# Reshaping the interface between a minibinder and HPr

The starting design was a 94-residue minibinder that rested its fourth and fifth helices against the phosphocarrier protein HPr. All structures and binding outcomes described here were predicted by computer, not measured.

Target sequence: MARSFTFVVTDPNGLHARPASELVSKAQACQSQVTVGLGESVADAKSILGIMGLGVKCGDMLTVRVEGKDEESAAQNLERFFKENLK

Starting design: SNEEEFEEALKELGLKSEKEFVKWFLKGGLLEYAKKLGVSEEEYEDTLEFYKLAKKEIEEALAKGGEEAEKAVEKLKLFFLNFLKREAEREAQQ

Predicted complex (target, then binder):
């Protein structure tokens, strides 16, 4: 069973390139598949092109889904990342 | 439309095709362009981080070819159009 959490972006610049790059790097370090959803749009979190293509703005609610061998620890680390860097 | 906007972007860069745009990007063209526009130090650092990851992603997709290459290039084009739009809005607010 996959792990998921939601997060509301409060950074005035949304999910801009620097935090997006950090997210992608952390997702790439996971064995699990990681996706970020915005409404009906879904992007592979291991792809900087995918993440930037979502066009996440301040106030948007993201759904992060983590599925794989390390899904528990990866989801915890990713949720901590969002809370510390995109709040 | 995005296709019309991309054609205008190519003309502004002095490029003739999507292939030239991809080559330009892979050689660090976006970084040089950001400097030319005078983006903030913070925005340049963001652009550099994007470039490092996107270059690798594009190179891998091109090596696979086909639909994967096409999708990656289309996402890059969209990123660049959004980059131009954001910079135009910033300048208009000065």
């Amino acid at each position: 069973m996959a792990r998921s959490f939601t997060f509301v972006v409060t950074d005035p610049n949304g999910l801009h390139a620097r935090p997006a790059s950090e997210l992608v790097s952390k997702a790439q370090a996971c064995q699990s598949q990681v996706t970020v959803g915005l409404g009906e749009s879904v992007a592979d979190a291991k792809s900087i092109l995918g993440i930037m293509g979502l066009g996440v703005k301040c106030g948007d609610m993201l759904t992060v889904r983590v599925e794989g061998k390390d899904e528990e620890s990866a989801a915890q680390n990713l949720e901590r990342f969002f809370k510390e860097n995109l709040k | 439309s995005n296709e019309e906007e991309f054609e205008e972007a190519l003309k502004e860069l002095g490029l003739k095709s999507e292939k030239e745009f991809v080559k330009w990007f892979l050689k660090g063209g976006l970084l040089e362009y950001a400097k030319k526009l005078g983006v903030s130090e913070e925005e340049y650092e963001d652009t550099l981080e994007f470039y490092k990851l996107a270059k690798k992603e594009i190179e891998e997709a091109l090596a696979k070819g086909g639909e994967e290459a096409e999708k990656a290039v289309e996402k890059l084009k969209l990123f660049f159009l959004n980059f131009l739009k954001r910079e135009a809005e910033r300048e208009a607010q000065q």

On binder helix 4, D46 lay against HPr's H16, A17 and R18, with hydrogen bonds to H16 and the R18 backbone and a salt bridge to R18. Binder F50 covered the target's hydrophobic I48, L49 and M52, while binder L53 met target S21 and I48. Farther along, binder E57 hydrogen-bonded to HPr's S47 and the backbone of its I48.

Binder I58 touched target L49, as did K75 and L76 from binder helix 5. On that same helix, F79 rested on target M52. Each step changed the working design, meaning the best one found up to that point.

## Helix 4 and the edge of helix 5

Under E57F and A72W, the substitutions of step 1, predicted affinity fell sharply. Binder E57 had supplied hydrogen bonds to target S47 and I48, while A72, on binder helix 5, had only grazed target L49. Phenylalanine cannot make those bonds, and tryptophan needs far more room than alanine. Either could have been responsible, but the variant could not be placed reliably on HPr, leaving no new contacts to inspect. Both were dropped.

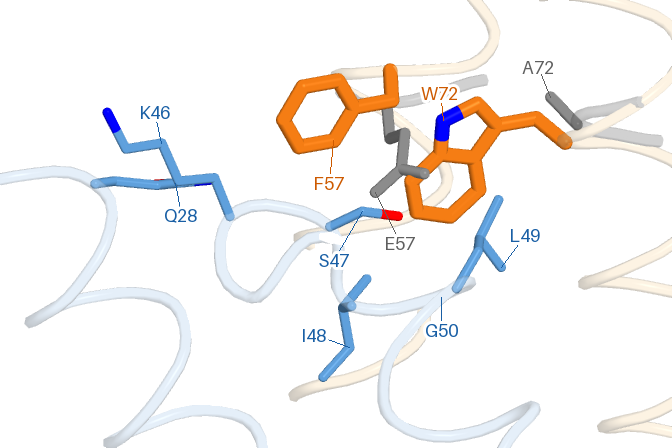
Binder E57F and A72W, laid onto the earlier design's pose, with old side chains in gray, new ones in orange, and target residues including S47, I48 and L49 in blue. Throughout, dashed lines are the polar contacts of just the one model drawn; the discussion ignores those that don't recur across predictions.

Step 2 tried A72L alone, which left predicted affinity about where it was. The longer side chain turned a glancing touch on target L49 into steady packing. An added hydrophobic contact is evidently not always a gain, and the working design kept alanine.

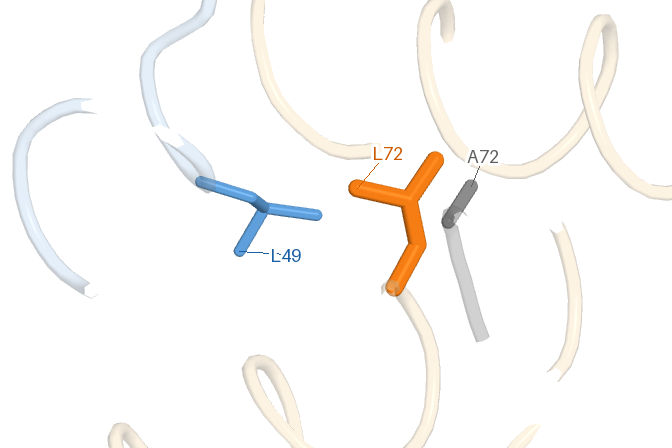
Binder A72L beside target L49.

The consequence of D46T, in step 3, was essentially preserved binding in the prediction. Threonine gave up the aspartate's salt bridge and its contacts with target H16, but still lay against target A17 and R18 and hydrogen-bonded to the latter. Elsewhere, binder L76 lost contact with target L49, and binder E42 formed its own salt bridge to target R18, which may have made up for the missing charge. D46 stayed.

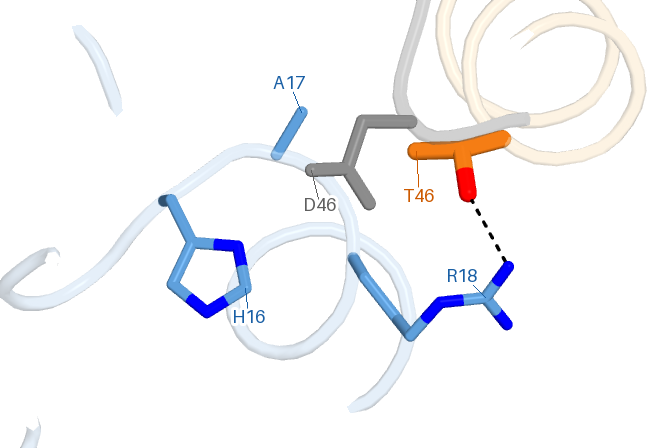
Binder D46T with target H16, A17 and R18.

After L53V and E57D in step 4, predicted affinity was lower. Each shortened a helix 4 side chain by one carbon. Valine still reached target I48 but no longer S21, which binder E49 picked up instead. Aspartate kept the hydrogen bond to HPr's I48 backbone but lost its S47 and L49. Reach may therefore matter even when chemistry is conserved, although the two effects could not be separated. Neither substitution was kept.

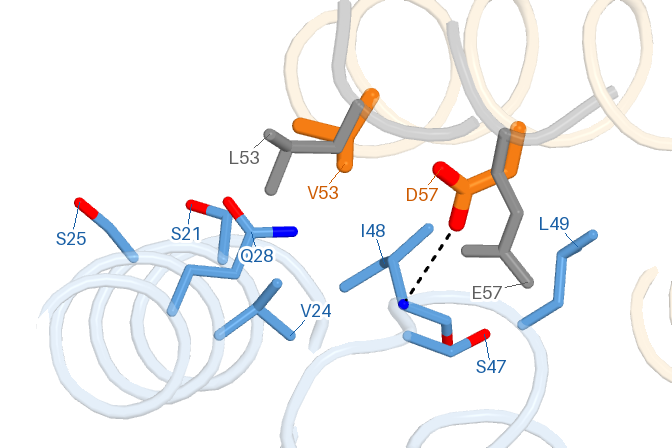
Binder L53V and E57D near target S21, S47, I48 and L49.

Under E49Y and E57H in step 5, modelled affinity dropped steeply. Binder E49, on helix 4, had only brushed target S21, whereas binder E57 had been bonded to the target's S47 and I48. No dependable arrangement of the complex emerged. Replacing that glutamate with a mostly neutral ring was a plausible cause, but the tyrosine could have contributed, and the pair was discarded.

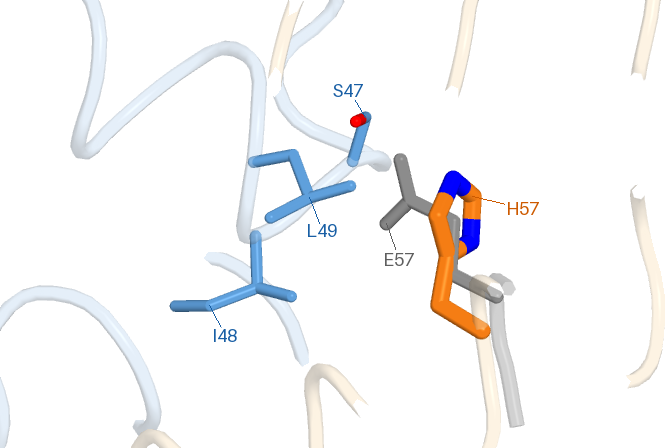
Binder E57H with target S47, I48 and L49.

Step 6, A54F, greatly weakened predicted affinity. This helix 4 alanine had scarcely reached target I48 and L49, and phenylalanine pressed against both. However, the binder shifted on HPr. Binder F50 and E57 gained packing on target A17 and I48 respectively, while binder D46 lost target A17 and its hydrogen bonds to H16 and the R18 backbone. The ring probably acted as a wedge in a space suited to something small. The starting sequence remained the working design.

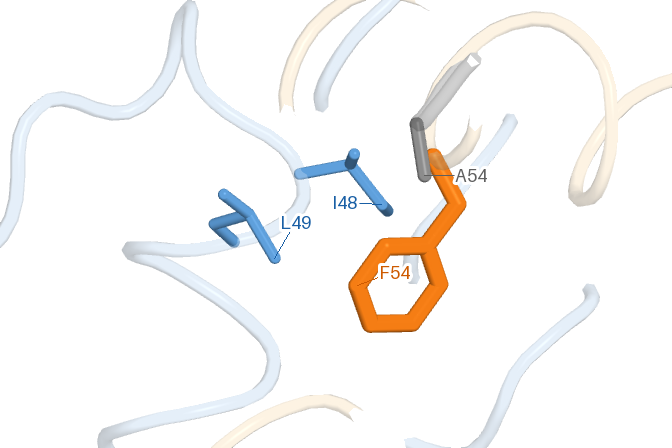
Binder A54F next to target I48 and L49.

## The surface around HPr's A17, I48 and M52

Step 7 combined F50I and I58L on helix 4, and the consequence was stronger predicted binding. Where phenylalanine had covered target I48, L49 and M52, isoleucine kept I48 and M52, released L49 and added A17 and S21. Binder L58 made no lasting target contact, unlike the isoleucine it replaced.

Target L49 found other partners, as binder F79 settled against it and binder E57 hydrogen-bonded to its backbone. Binder N82 also bonded to the backbone of target M52, although binder D46 lost the same contacts as in step 6. A smaller residue at binder position 50 may have let the helices seat more comfortably, but neither substitution was tested alone. Both entered the working design.

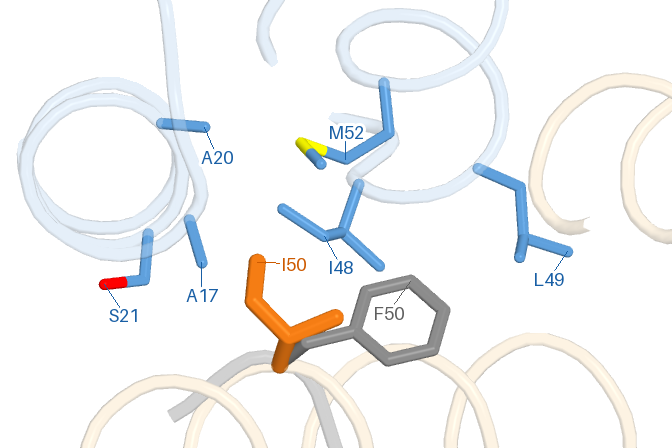
Binder F50I among target A17, S21, I48, L49 and M52.

After D46Q and E57N in step 8, computed affinity was much lower. Binder D46 had been lying against target R18, and binder E57 had been hydrogen-bonding to target S47 and the I48 and L49 backbone. With both acids turned into neutral amides, the prediction gave no trustworthy placement. Two polar anchors may have been disturbed at once, in unknown proportions. Both acids were retained.

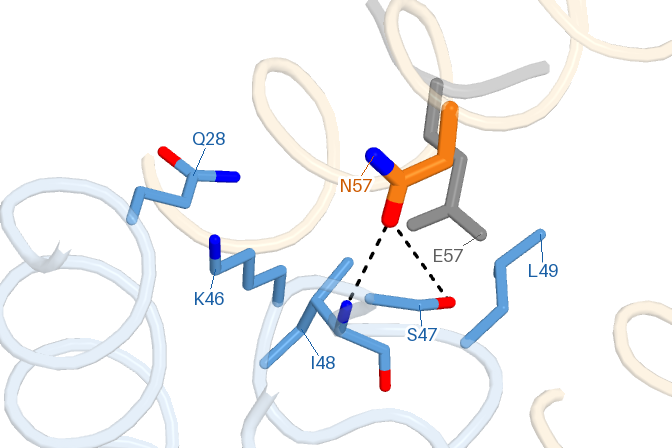
Binder E57N near target K46, S47, I48 and L49.

Under I50V in step 9, predicted affinity moved upward. Valine held on to target A17 and I48 while giving up the isoleucine's contacts with target S21 and M52. The contacts alone did not explain the gain, though a compact hydrophobic side chain may simply have fitted with less strain. This time the effect belonged to a single position, and V50 was carried forward.

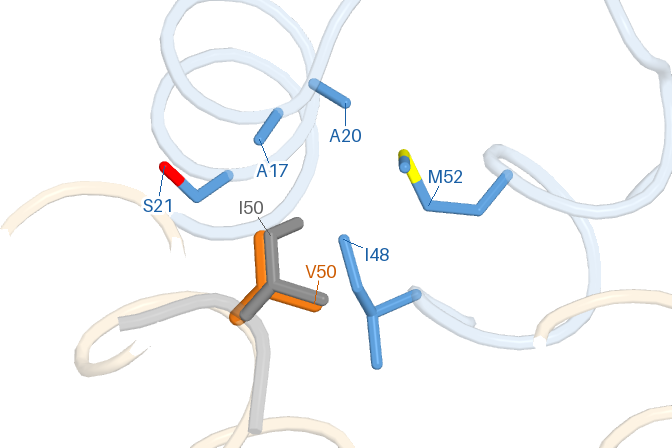
Binder I50V with target A17, S21, I48 and M52.

Step 10, N82Q on helix 5, improved predicted affinity for the target. Asparagine had hydrogen-bonded to the backbone of HPr's M52 and G53. Glutamine, one methylene longer, instead lay across HPr's M52, G53 and G55. Glycines leave the backbone open to close approach, so covering that surface may have been worth more than the hydrogen bonds. Q82 joined V50 and L58 in the working design.

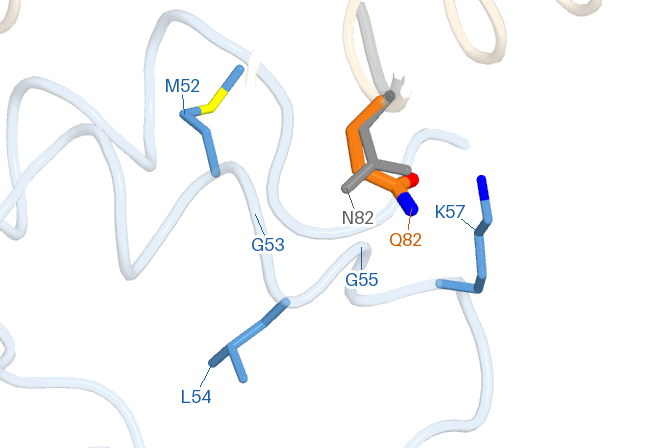
Binder N82Q alongside target M52, G53 and G55.

## The partners of HPr's R18, S47 and L49

The consequence of D46W, in step 11, was weaker predicted binding. Tryptophan lay against target A17 and R18 but could not reproduce the aspartate's salt bridge to R18, and binder Q82 slipped off target M52. More surface seemed a poor exchange for a polar interaction with the arginine, and the substitution was not adopted.

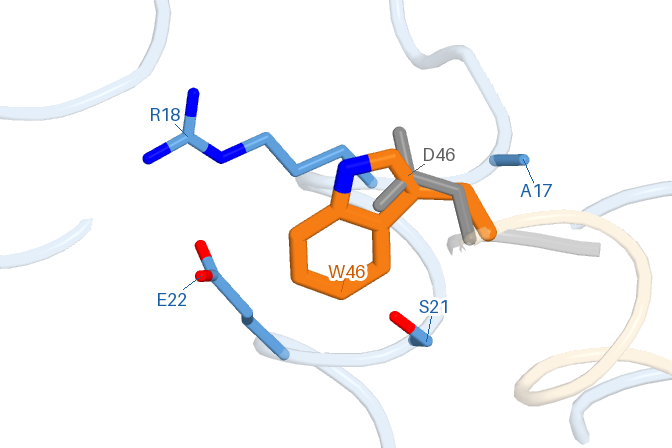
Binder D46W near target A17, R18, S21 and E22.

After L76V in step 12, expected affinity was far lower. Like leucine, valine at this helix 5 position touched target L49, so the differences lay elsewhere. Binder K75 lost a hydrogen bond to target S47, binder Q82 left target M52, and binder R86 no longer rested on target H16. Only binder L78 gained a contact, with target G53. Valine is shorter and less suited to helices, and it may have altered how helix 5 sat. Leucine stayed.

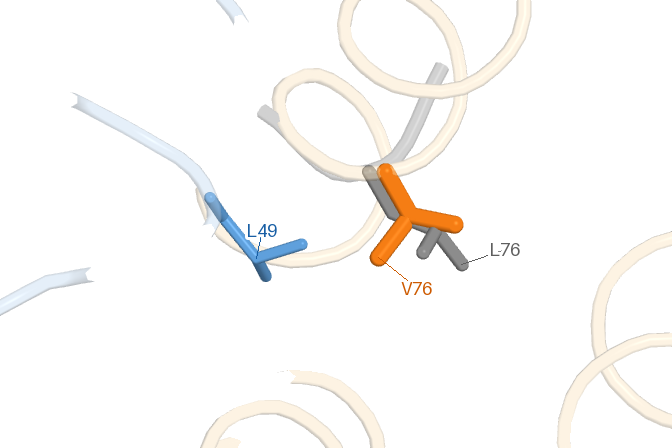
Binder L76V facing target L49.

Under L76W in step 13, predicted affinity went down, though less severely than with valine. Tryptophan also maintained contact with target L49, but binder A54 and K75 both lost theirs, and K75 again lost its bond to target S47. The large ring may have held its neighbors away from HPr. Together the two steps suggested a site sized for leucine, which was retained.

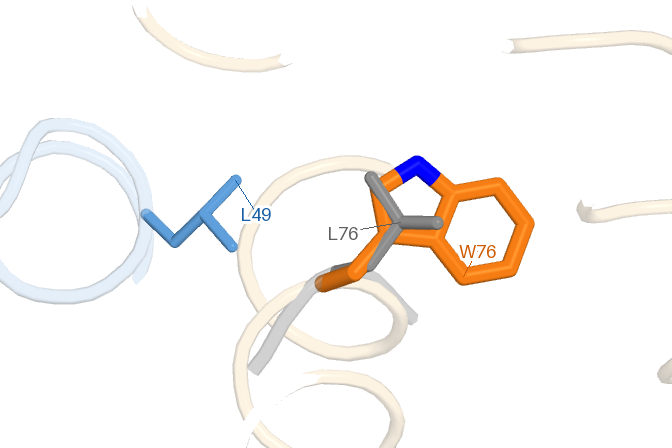
Binder L76W facing target L49.

Step 14, E57I, weakened modelled affinity. Isoleucine still touched target S47, but the glutamate's hydrogen bonds to that serine and to HPr's I48 and L49 backbone disappeared, along with its packing on L49. Binder K75 also lost its bond to target S47.

Because binder position 57 changed alone here, this was direct evidence for the glutamate. HPr's I48 and L49 begin a helix, where exposed backbone NH groups commonly welcome a carboxylate. That reading also fitted the paired substitutions, in which each replacement lacked either the charge or the reach. E57 was kept.

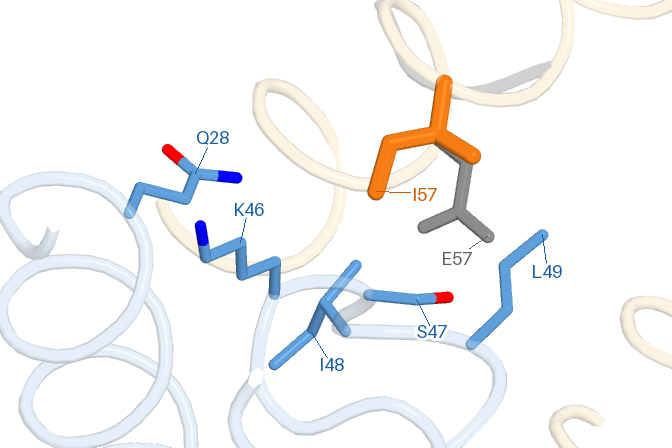
Binder E57I with target S47, I48 and L49.

## The rim and its surroundings

Step 15 introduced E49Q on helix 4, with the consequence that predicted binding was roughly preserved. Glutamate and glutamine both just skimmed target S21, suggesting that the charge at this binder position mattered little. The working design was left unchanged.

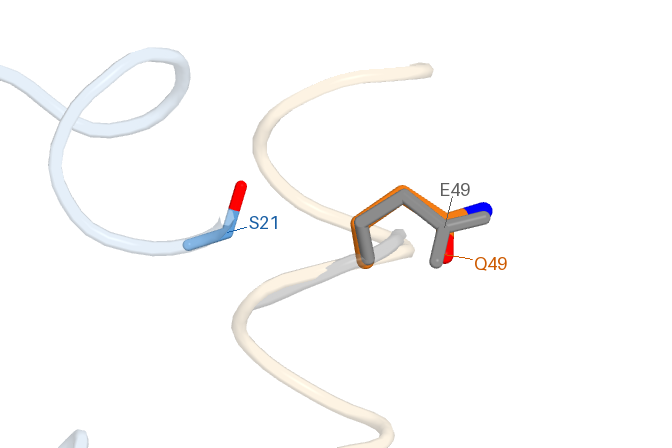
Binder E49Q beside target S21.

After L26M and G66D in step 16, computed affinity was about the same. Binder position 26 lay in helix 2 and position 66 in a loop, and neither made sustained contact with HPr before or after. The pair was not carried forward.

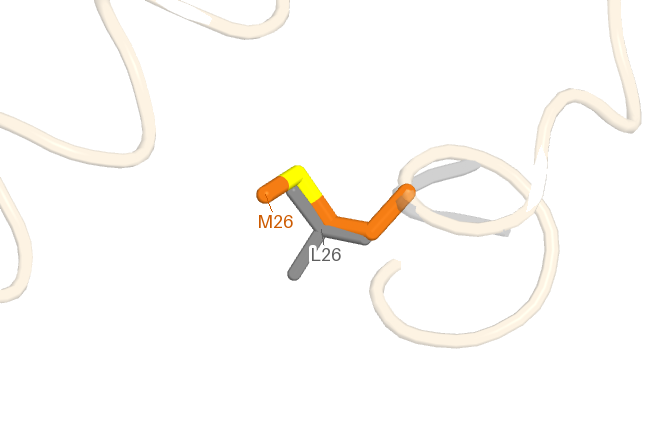
Binder L26M, with no target residue close enough to be drawn.

Under Q93S in step 17, predicted affinity hardly moved. At the far end of binder helix 5, neither glutamine nor the shorter serine engaged the target consistently, so there was probably little to gain or lose. Q93 remained.

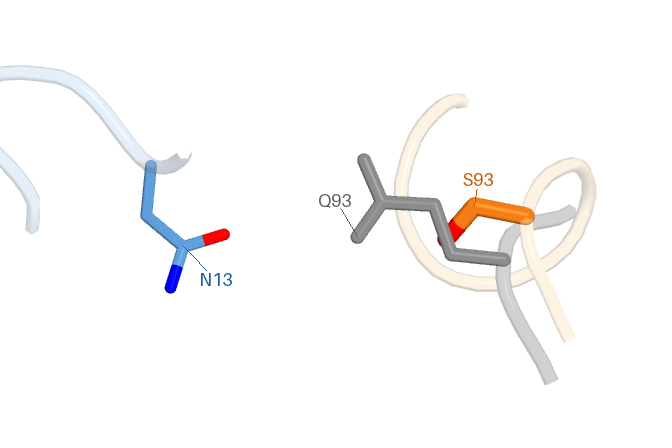
Binder Q93S with target N13.

Step 18, D46L on helix 4, reduced predicted affinity. Leucine resembles aspartate in shape and still lay against target R18, but the salt bridge was gone. Binder V50, L53 and Q82 also lost contact with target I48, V24 and M52, respectively. As with tryptophan, a largely nonpolar side chain seemed a poor partner for the arginine, whereas hydrogen-bonding threonine had been tolerated in the starting design. Aspartate was kept.

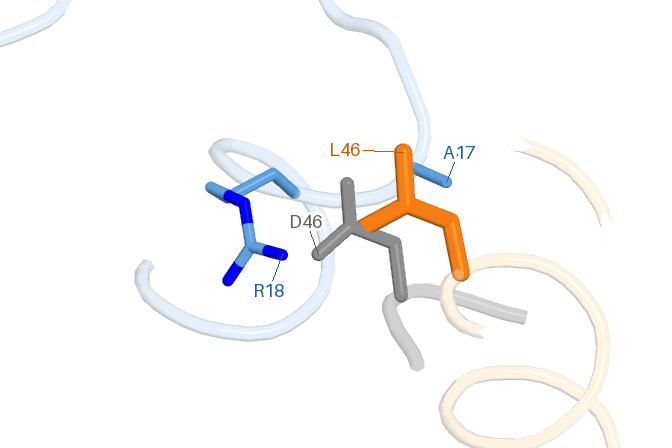
Binder D46L next to target A17 and R18.

## The interface as a whole

The best design overall was the one reached in step 10. It differed from the start by F50V, I58L and N82Q, its predicted binding was far better, and its interface was modelled with confidence.

Final design: SNEEEFEEALKELGLKSEKEFVKWFLKGGLLEYAKKLGVSEEEYEDTLEVYKLAKKELEEALAKGGEEAEKAVEKLKLFFLQFLKREAEREAQQ

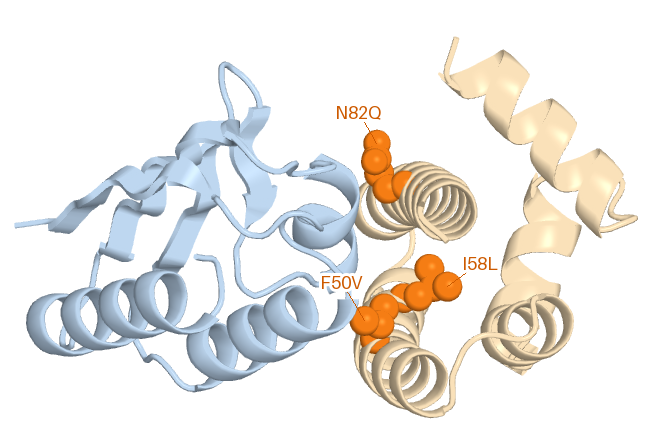
The whole final complex, with HPr in pale blue, the binder in pale orange, and the side chains changed by F50V, I58L and N82Q as orange spheres.

The predictions favored a closely fitted hydrophobic center over HPr's A17, I48, L49 and M52. On the binder, that meant a compact valine at 50, a small alanine at 54 and leucine at 76, accompanied by L53 and F79. Beside them, glutamine was preferred to asparagine at binder position 82, where it covered target M52, G53 and G55.

Around that center, the predictions favored polar anchors: glutamate at binder position 57 for target S47 and the adjoining backbone, and a small polar residue such as aspartate at binder position 46 for target R18. In the final complex, binder E42 and E89 added salt bridges to target R18 and K57, respectively. Binder K75 hydrogen-bonded to target S47, and binder R86 to the backbone of target N13, L15 and V56, although none of these four binder residues was varied.

The binder changes that the predictions disfavored were a bulky ring at 54, a smaller or much larger residue at 76, a hydrophobic side chain at 46, and loss of the glutamate at 57. On this face of HPr, they rewarded side chains that fitted their space while leaving the polar anchors within reach of their partners.